Engineer: What is the target, and where does the binder sit?

Analyst: It is a DinB family protein from Phycisphaerae. The site combines a helical face with neighbouring loops, and a helical minibinder of 63 residues lies against both. Every structure and outcome here is computed, with designs judged at the predicted interface, and none is measured.

Engineer: The target sequence is: MSDDQHLLRHMLAVIAYRGGNVLRNAPADFGATRIRDDTRSAVEILAHINDVLYWGLTKVQGDPVLNERPAGKWREQLDDFYDLLARFDETLRSMDELPCSPARLLAGPLADTLTHIGQLATLRKLAGSPVRGESYFAADIETGRVGPDQAAPVKEKR

The starting binder is: MTEREFRRRFVRRLRELFARFGLDLTEEEAFGMYELLDIPPDDEEAMDEILASIERRLRRRAR

Predicted structure:
Amino acid sequence: MSDDQHLLRHMLAVIAYRGGNVLRNAPADFGATRIRDDTRSAVEILAHINDVLYWGLTKVQGDPVLNERPAGKWREQLDDFYDLLARFDETLRSMDELPCSPARLLAGPLADTLTHIGQLATLRKLAGSPVRGESYFAADIETGRVGPDQAAPVKEKR
Amino acid sequence: MTEREFRRRFVRRLRELFARFGLDLTEEEAFGMYELLDIPPDDEEAMDEILASIERRLRRRAR
Repeated sequence: MSDDQHLLRHMLAVIAYRGGNVLRNAPADFGATRIRDDTRSAVEILAHINDVLYWGLTKVQGDPVLNERPAGKWREQLDDFYDLLARFDETLRSMDELPCSPARLLAGPLADTLTHIGQLATLRKLAGSPVRGESYFAADIETGRVGPDQAAPVKEKR
Repeated sequence: MTEREFRRRFVRRLRELFARFGLDLTEEEAFGMYELLDIPPDDEEAMDEILASIERRLRRRAR
């Protein structure tokens, strides 16, 4: 596994950690939350994250697929999020050579995912269930740990 | 005004709005909302209406 593959796997761990913060303990009706009627709801944003992650995964597998599927239910999208992270992490861990540009994967699907996680954080505030801020520089983020169970914050912001 | 200036004004106004309800919105989070809302560039009336609609949602949550 190359240094680039290891670093991309760490970015998946960052996505799991930061995504977990906004997905964990969401209100029962959070998936329907919107900032306006004509914008994506929380479940539609999560579904878009999953479409972007799926494209990234299939890009590294050599057969890129972009599907923009209807969002469906929150629980389904939540399960898909962690399934895609696990599959993506394992693919990067086990492959000999990365078949595409790591810089483009970072700039495209992985950075887009963090932008959309930030949008979910704002919707948590709108829903009356804000997530406390923390220093991500100080956070206990571990390469290969891409599931829903993540370390507690090391340095919380007030 | 330029699109960069329009965006900065939206970010500032959204953060000020959330702050009035006791919510700390970061610049990054407000910028994410700018991208999500897809406001027509340089359309100050659209910006005003969008912010007013967001304020109404915040008031409903505040009870």

Each mutant is compared with the incumbent, the best design so far. Binder Leu36, in the second helix, packs against target Thr39 and Gln119. Tell me whether L36Q leaves predicted binding better or worse.

Analyst: Far worse. The mutant has no reliable modelled placement on the target. An amide probably makes a poor substitute for leucine's greasy branch in this partly enclosed spot.

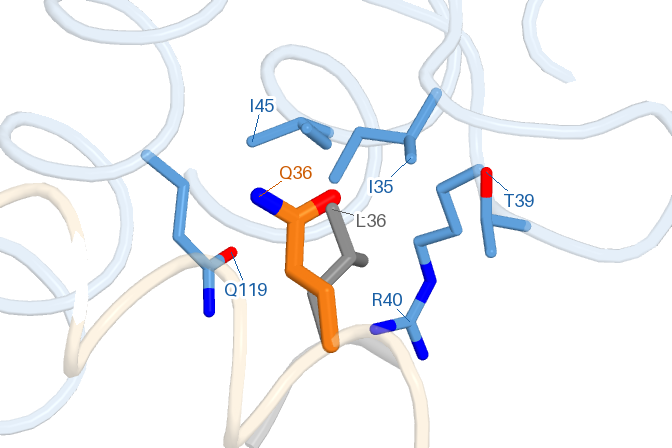
L36Q near target Ile35, Thr39, Arg40, Ile45 and Gln119, with the old side chain gray, the new one orange and target residues blue. Each close-up shows one of several predicted models, with close polar atoms joined by dashes; a bond that most other predictions lack is treated as absent in the text.

Engineer: If we introduce L36D at that same leucine, should we expect improvement?

Analyst: No, expect a large decline. Again no convincing complex emerges. Aspartate is short and charged, so it likely gives up the packing and is costly to pull out of water.

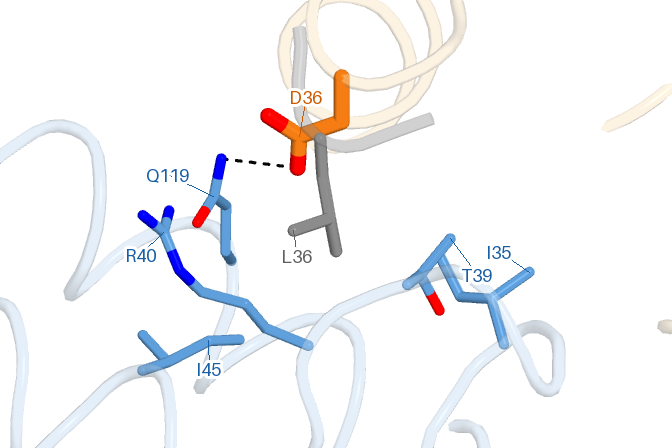
L36D with target Thr39, Arg40 and Gln119.

Engineer: Binder Leu58, in the third helix, rests on target Leu126. Say whether L58D raises predicted binding.

Analyst: It doesn't; it lowers it. Asp58 makes no lasting target contact. Binder Phe18 picks up target Ile35 and Leu126, but binder Leu36 leaves target Thr39, and binder Arg57 loses its hydrogen bond to the backbone of target Ile35. The leucine pairing seems to steady this region.

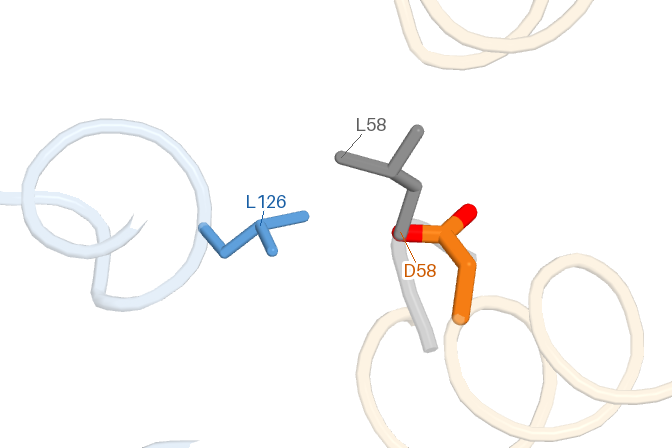
L58D beside target Leu126.

Engineer: Back to binder Leu36, against target Thr39 and Gln119. Does L36Y impair predicted binding?

Analyst: No, it stays about level, so we keep leucine. Tyrosine adds packing on target Ile35, Arg40 and Ile45, and hydrogen bonds to Thr39 and the backbones of Ile35 and Arg40. Other contacts shift, with binder Met33 leaving target Ile35 and binder Leu37 leaving target Arg36. Such losses may cancel the gains.

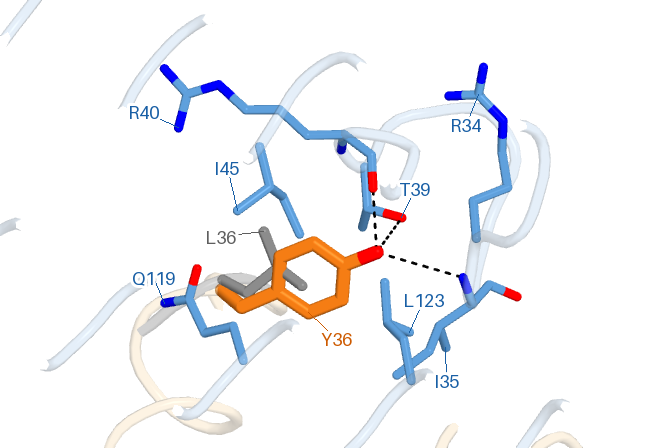
L36Y among target Ile35, Thr39, Arg40, Ile45 and Gln119.

Engineer: Binder Leu37, in the second helix, lies against target Ile35 and Arg36. Is L37M predicted to bind better or worse than the incumbent?

Analyst: Worse. Methionine touches the same residues, so the contacts don't explain it. Perhaps a flexible chain fits less snugly than a branched one.

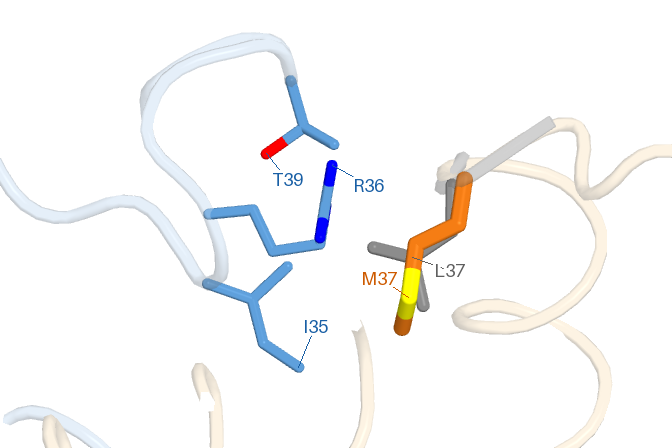
L37M with target Ile35, Arg36 and Thr39.

Engineer: If L36F replaces the binder leucine that meets target Thr39 and Gln119, should we expect improvement?

Analyst: No, expect a decline. The ring also reaches target Ile35, Arg40 and Ile45, but binder Gly32 loses its backbone hydrogen bond to target Gln119. Bulk may nudge the helix aside, without tyrosine's hydroxyl bonds to compensate.

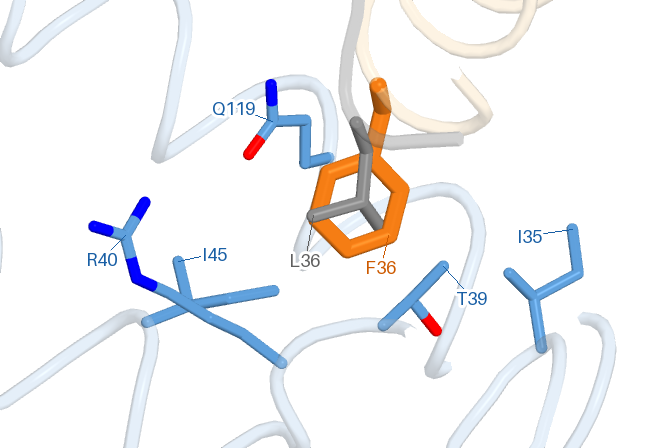
L36F among target Ile35, Thr39, Arg40, Ile45 and Gln119.

Engineer: Binder Glu28, in the second helix, only grazes target Arg18. Say whether E28R raises predicted binding.

Analyst: It doesn't; it lowers it. Arg28 finds no stable partner on the target, and binder Leu23 slips off target Lys125. Putting a positive charge near a target arginine may turn weak attraction into repulsion.

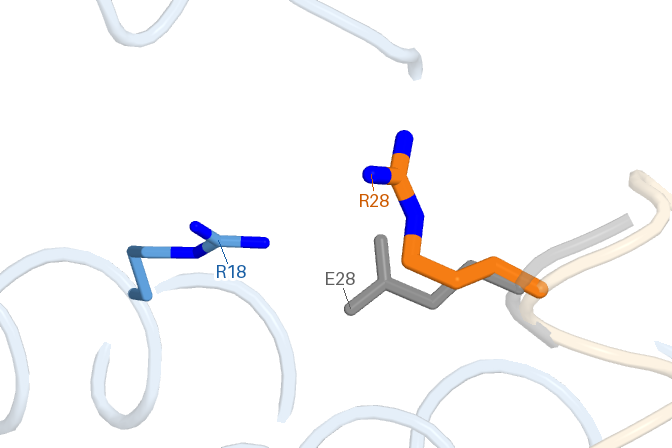
E28R near target Arg18.

Engineer: Binder Met33, in the second helix, packs against target Ile35, Gln119 and Thr122. Does M33F impair predicted binding?

Analyst: Yes, severely. The binder no longer settles into a trustworthy pose. Phenylalanine is hydrophobic too, so shape is the likely problem: a rigid ring cannot bend into a gap as methionine can.

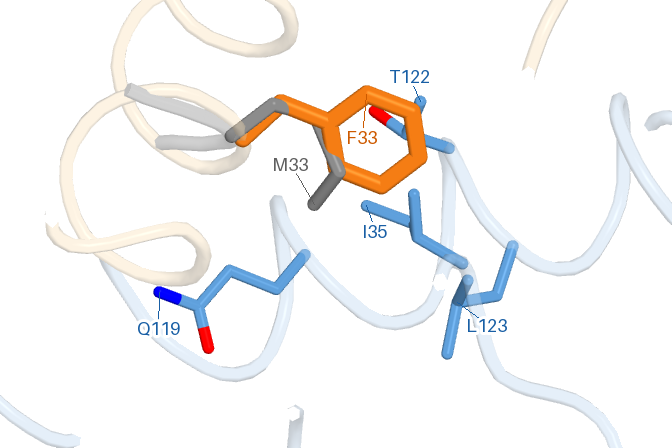
M33F with target Ile35, Gln119, Thr122 and Leu123.

Engineer: Binder Arg57, in the third helix, packs on target Ile35 and Arg36, hydrogen bonds to the Ile35 backbone and forms a salt bridge with target Asp37. Tell me whether R57M leaves predicted binding better or worse.

Analyst: Better, and this mutant becomes the incumbent. Met57 gives up the polar bonds and packs on target Ile35 and Leu126. Binder Phe18 gains target Lys125 and Leu126, while binder Leu23, Met33 and Leu36 lose target Lys125, Ile35 and Thr39, respectively. A slim nonpolar chain linking those hydrophobic residues apparently outweighs a salt bridge that competes with water.

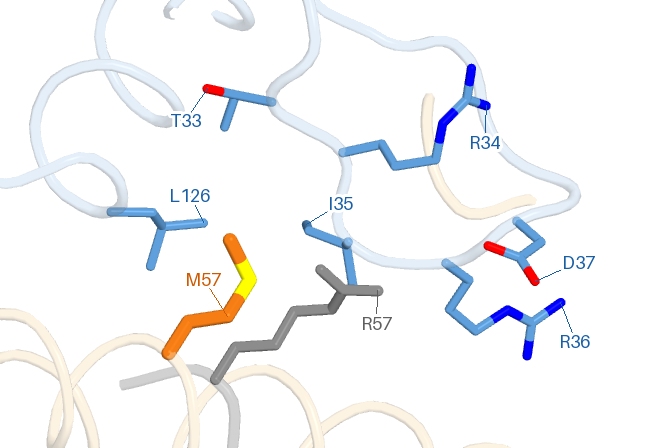
R57M with target Ile35, Arg36, Asp37 and Leu126.

Engineer: Binder Gly32, in the second helix, hydrogen bonds through its backbone to target Gln119. If we introduce G32H, should we expect improvement?

Analyst: No, expect a decline. The bond survives and histidine adds contact with target Thr115, so no lost interaction accounts for it. Glycine may simply allow a closer approach.

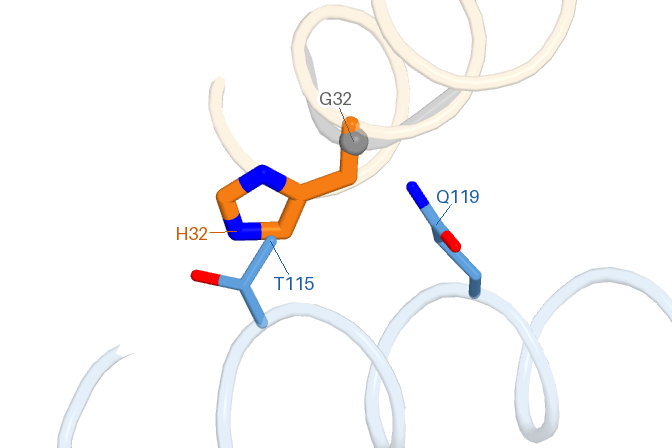
G32H beside target Thr115 and Gln119.

Engineer: Binder Arg60, in the third helix, has no consistent target contact. Say whether R60E raises predicted binding.

Analyst: It doesn't; the prediction is flat, and arginine stays. Glutamate doesn't engage the target either, which probably explains why reversing the charge matters so little.

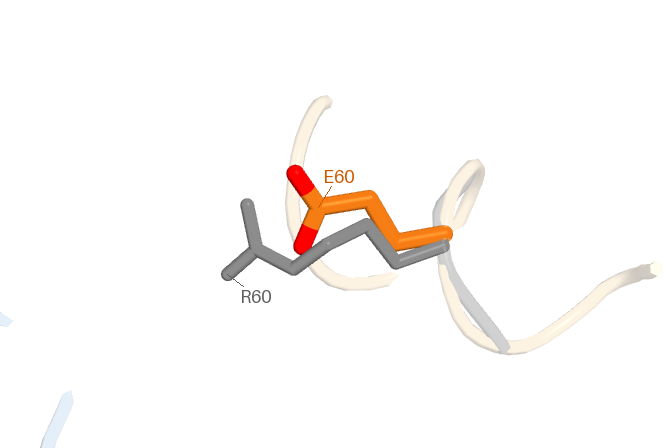
R60E, with no target residue close enough to draw.

Engineer: Binder Met57 now spans target Ile35 and Leu126. Does M57W impair predicted binding?

Analyst: Yes, greatly. Tryptophan keeps both and adds target Thr33 and Arg34, and binder Leu36 regains target Thr39. But binder Ile50 loses target Arg36, and binder Ile54 loses target Ile35. The large ring likely props the third helix away from the target loop.

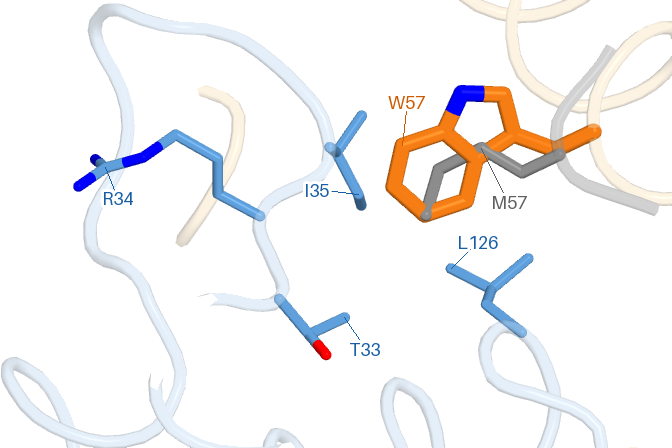
M57W with target Thr33, Arg34, Ile35 and Leu126.

Engineer: Binder Glu29, in the second helix, forms a salt bridge with target Lys125. Does E29M leave predicted binding better or worse?

Analyst: Neither; it looks about equal, and the mutation isn't kept. Methionine packs on target Ala121 and Lys125, and binder Leu25 also reaches that lysine. The salt bridge appears dispensable.

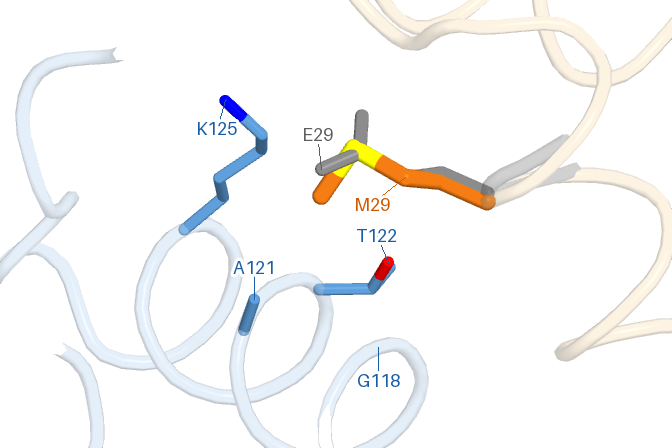
E29M with target Gly118, Ala121, Thr122 and Lys125.

Engineer: In the incumbent, binder Met33 touches target Gln119 and Thr122. If we introduce M33H, should we expect improvement?

Analyst: No, expect a steep decline, with no dependable docked arrangement. Both a polar ring and a nonpolar one fare badly here, suggesting that the space needs a slender, flexible chain.

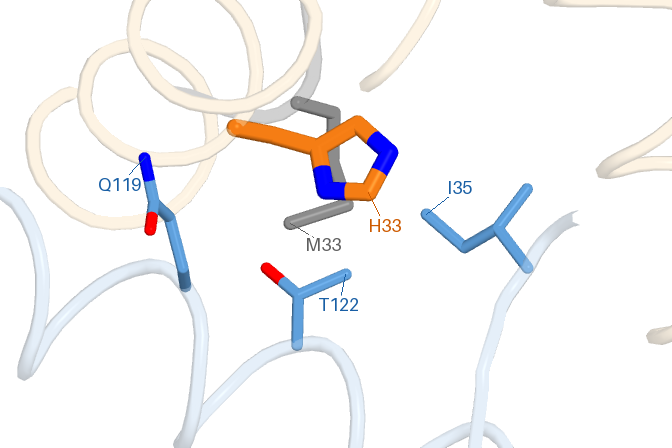
M33H with target Ile35, Gln119 and Thr122.

Engineer: Binder Glu29 still pairs with target Lys125. Say whether E29D raises predicted binding.

Analyst: It does, and the incumbent now carries R57M+E29D. Aspartate packs against target Gly118, while both the salt bridge and binder Asp24's backbone hydrogen bond to target Lys125 disappear. Since methionine also drops the bridge without a gain, the benefit may come from a shorter side chain sitting close to the target helix.

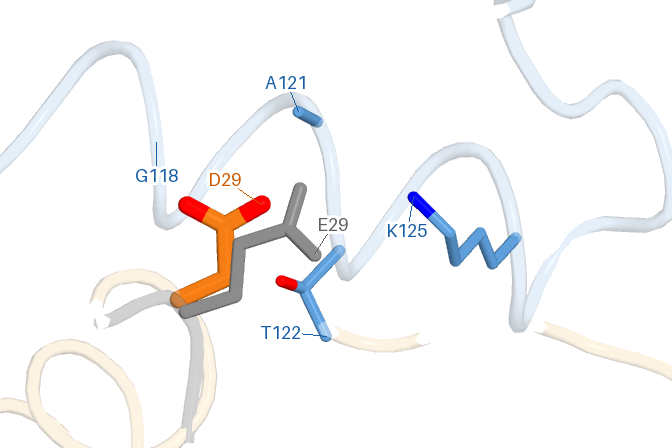
E29D with target Gly118, Ala121, Thr122 and Lys125.

Engineer: In this incumbent, binder Leu36 packs on target Ile45 and Gln119. Does L36F impair predicted binding here?

Analyst: Yes, and by a wide margin this time. The ring adds target Thr39 and Arg40, and binder Asp24 recovers its backbone bond to target Lys125. Those contacts don't explain the drop, though phenylalanine is disfavored in both backgrounds.

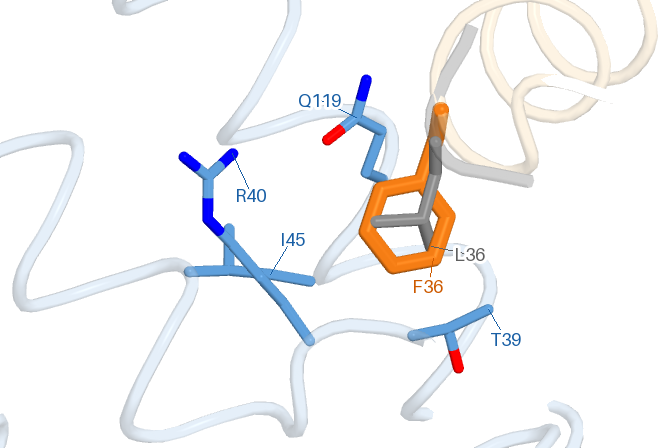
L36F with target Thr39, Arg40, Ile45 and Gln119.

Engineer: Binder Phe18, in the first helix, lies against target Thr122, Lys125 and Leu126. Tell me whether F18H leaves predicted binding better or worse.

Analyst: Far worse, with no well-defined binding position. Histidine is smaller and more polar, so it probably covers this largely nonpolar patch poorly, and it may weaken the binder's own core.

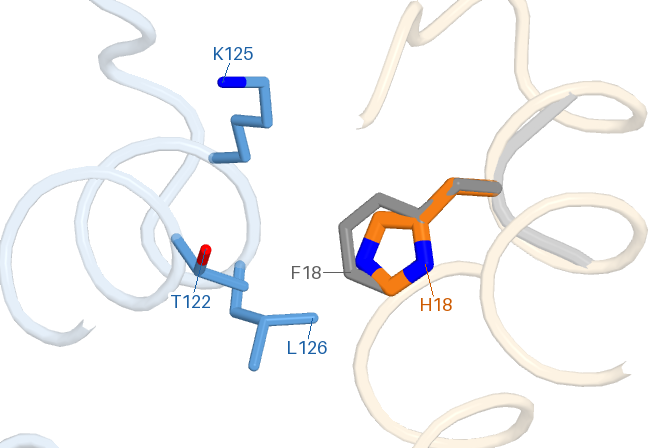
F18H laid onto the earlier design's pose, with target Thr122, Lys125 and Leu126.

Engineer: If L36E replaces the binder leucine against target Ile45 and Gln119, should we expect improvement?

Analyst: No, expect a large decline. The modelled placement becomes unreliable, as with glutamine and aspartate. Even with target Arg40 nearby, this spot seems to need a substantial nonpolar surface.

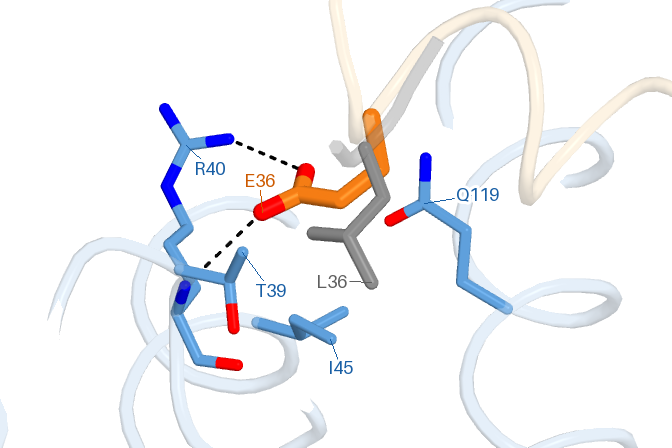
L36E with target Thr39, Arg40, Ile45 and Gln119.

Engineer: Binder Ser53, in the third helix, initially hydrogen bonds to target Arg36, but in the incumbent it only brushes target Ile35. Say whether S53I raises predicted binding.

Analyst: It does, and the mutation is kept. Isoleucine packs on target Ile35 and Arg36, and binder Leu36 gains target Arg40. It likely fills space that serine leaves open, since arginine's long stem offers a packing surface too.

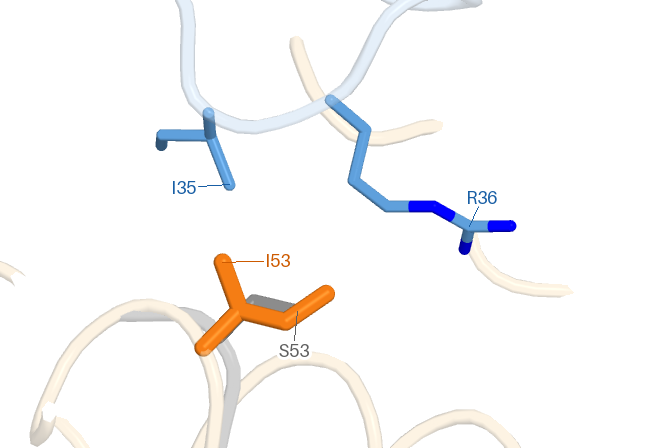
S53I beside target Ile35 and Arg36.

Engineer: Which design is best overall?

Analyst: The one with R57M+E29D+S53I. It has a confidently modelled interface and is predicted to bind far better than the start.

Its sequence is: MTEREFRRRFVRRLRELFARFGLDLTEEDAFGMYELLDIPPDDEEAMDEILAIIERMLRRRAR

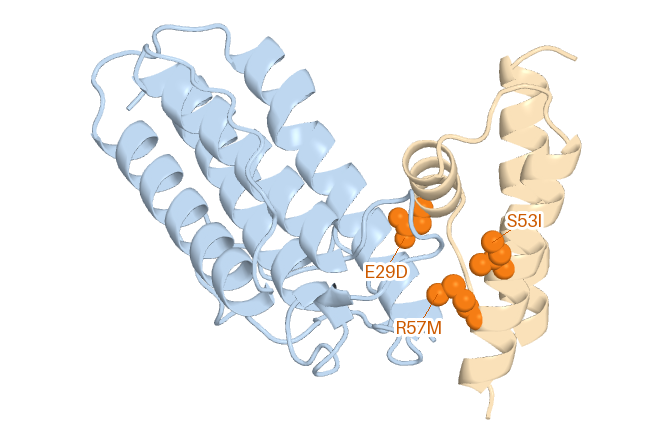
The whole final complex, with the target pale blue, the binder pale orange and the side chains that differ from the start as orange spheres.

Engineer: What does this target want from a binder?

Analyst: The predictions favor closely fitted nonpolar packing around target Ile35, Arg36 and Leu126. The binder supplies it with leucine at 37, isoleucine at 53, methionine at 57 and leucine at 58, supported by Ile50 and Ile54. Along the target helix bearing Gly118, Gln119 and Thr122, they favor binder phenylalanine at 18, short aspartate at 29, glycine at 32 and flexible methionine at 33. Binder position 36, against target Arg40, Ile45 and Gln119, suits leucine, with tyrosine about equal in the starting background.

They disfavor acids, glutamine or phenylalanine at binder position 36, rings at 33, tryptophan at 57 and aspartate at 58. Histidine at 18 or 32, arginine at 28 and methionine at 37 are also predicted to hurt. The salt bridges to target Asp37 and Lys125 look expendable, and extra contacts from a bulky side chain are no sign in themselves of a better fit.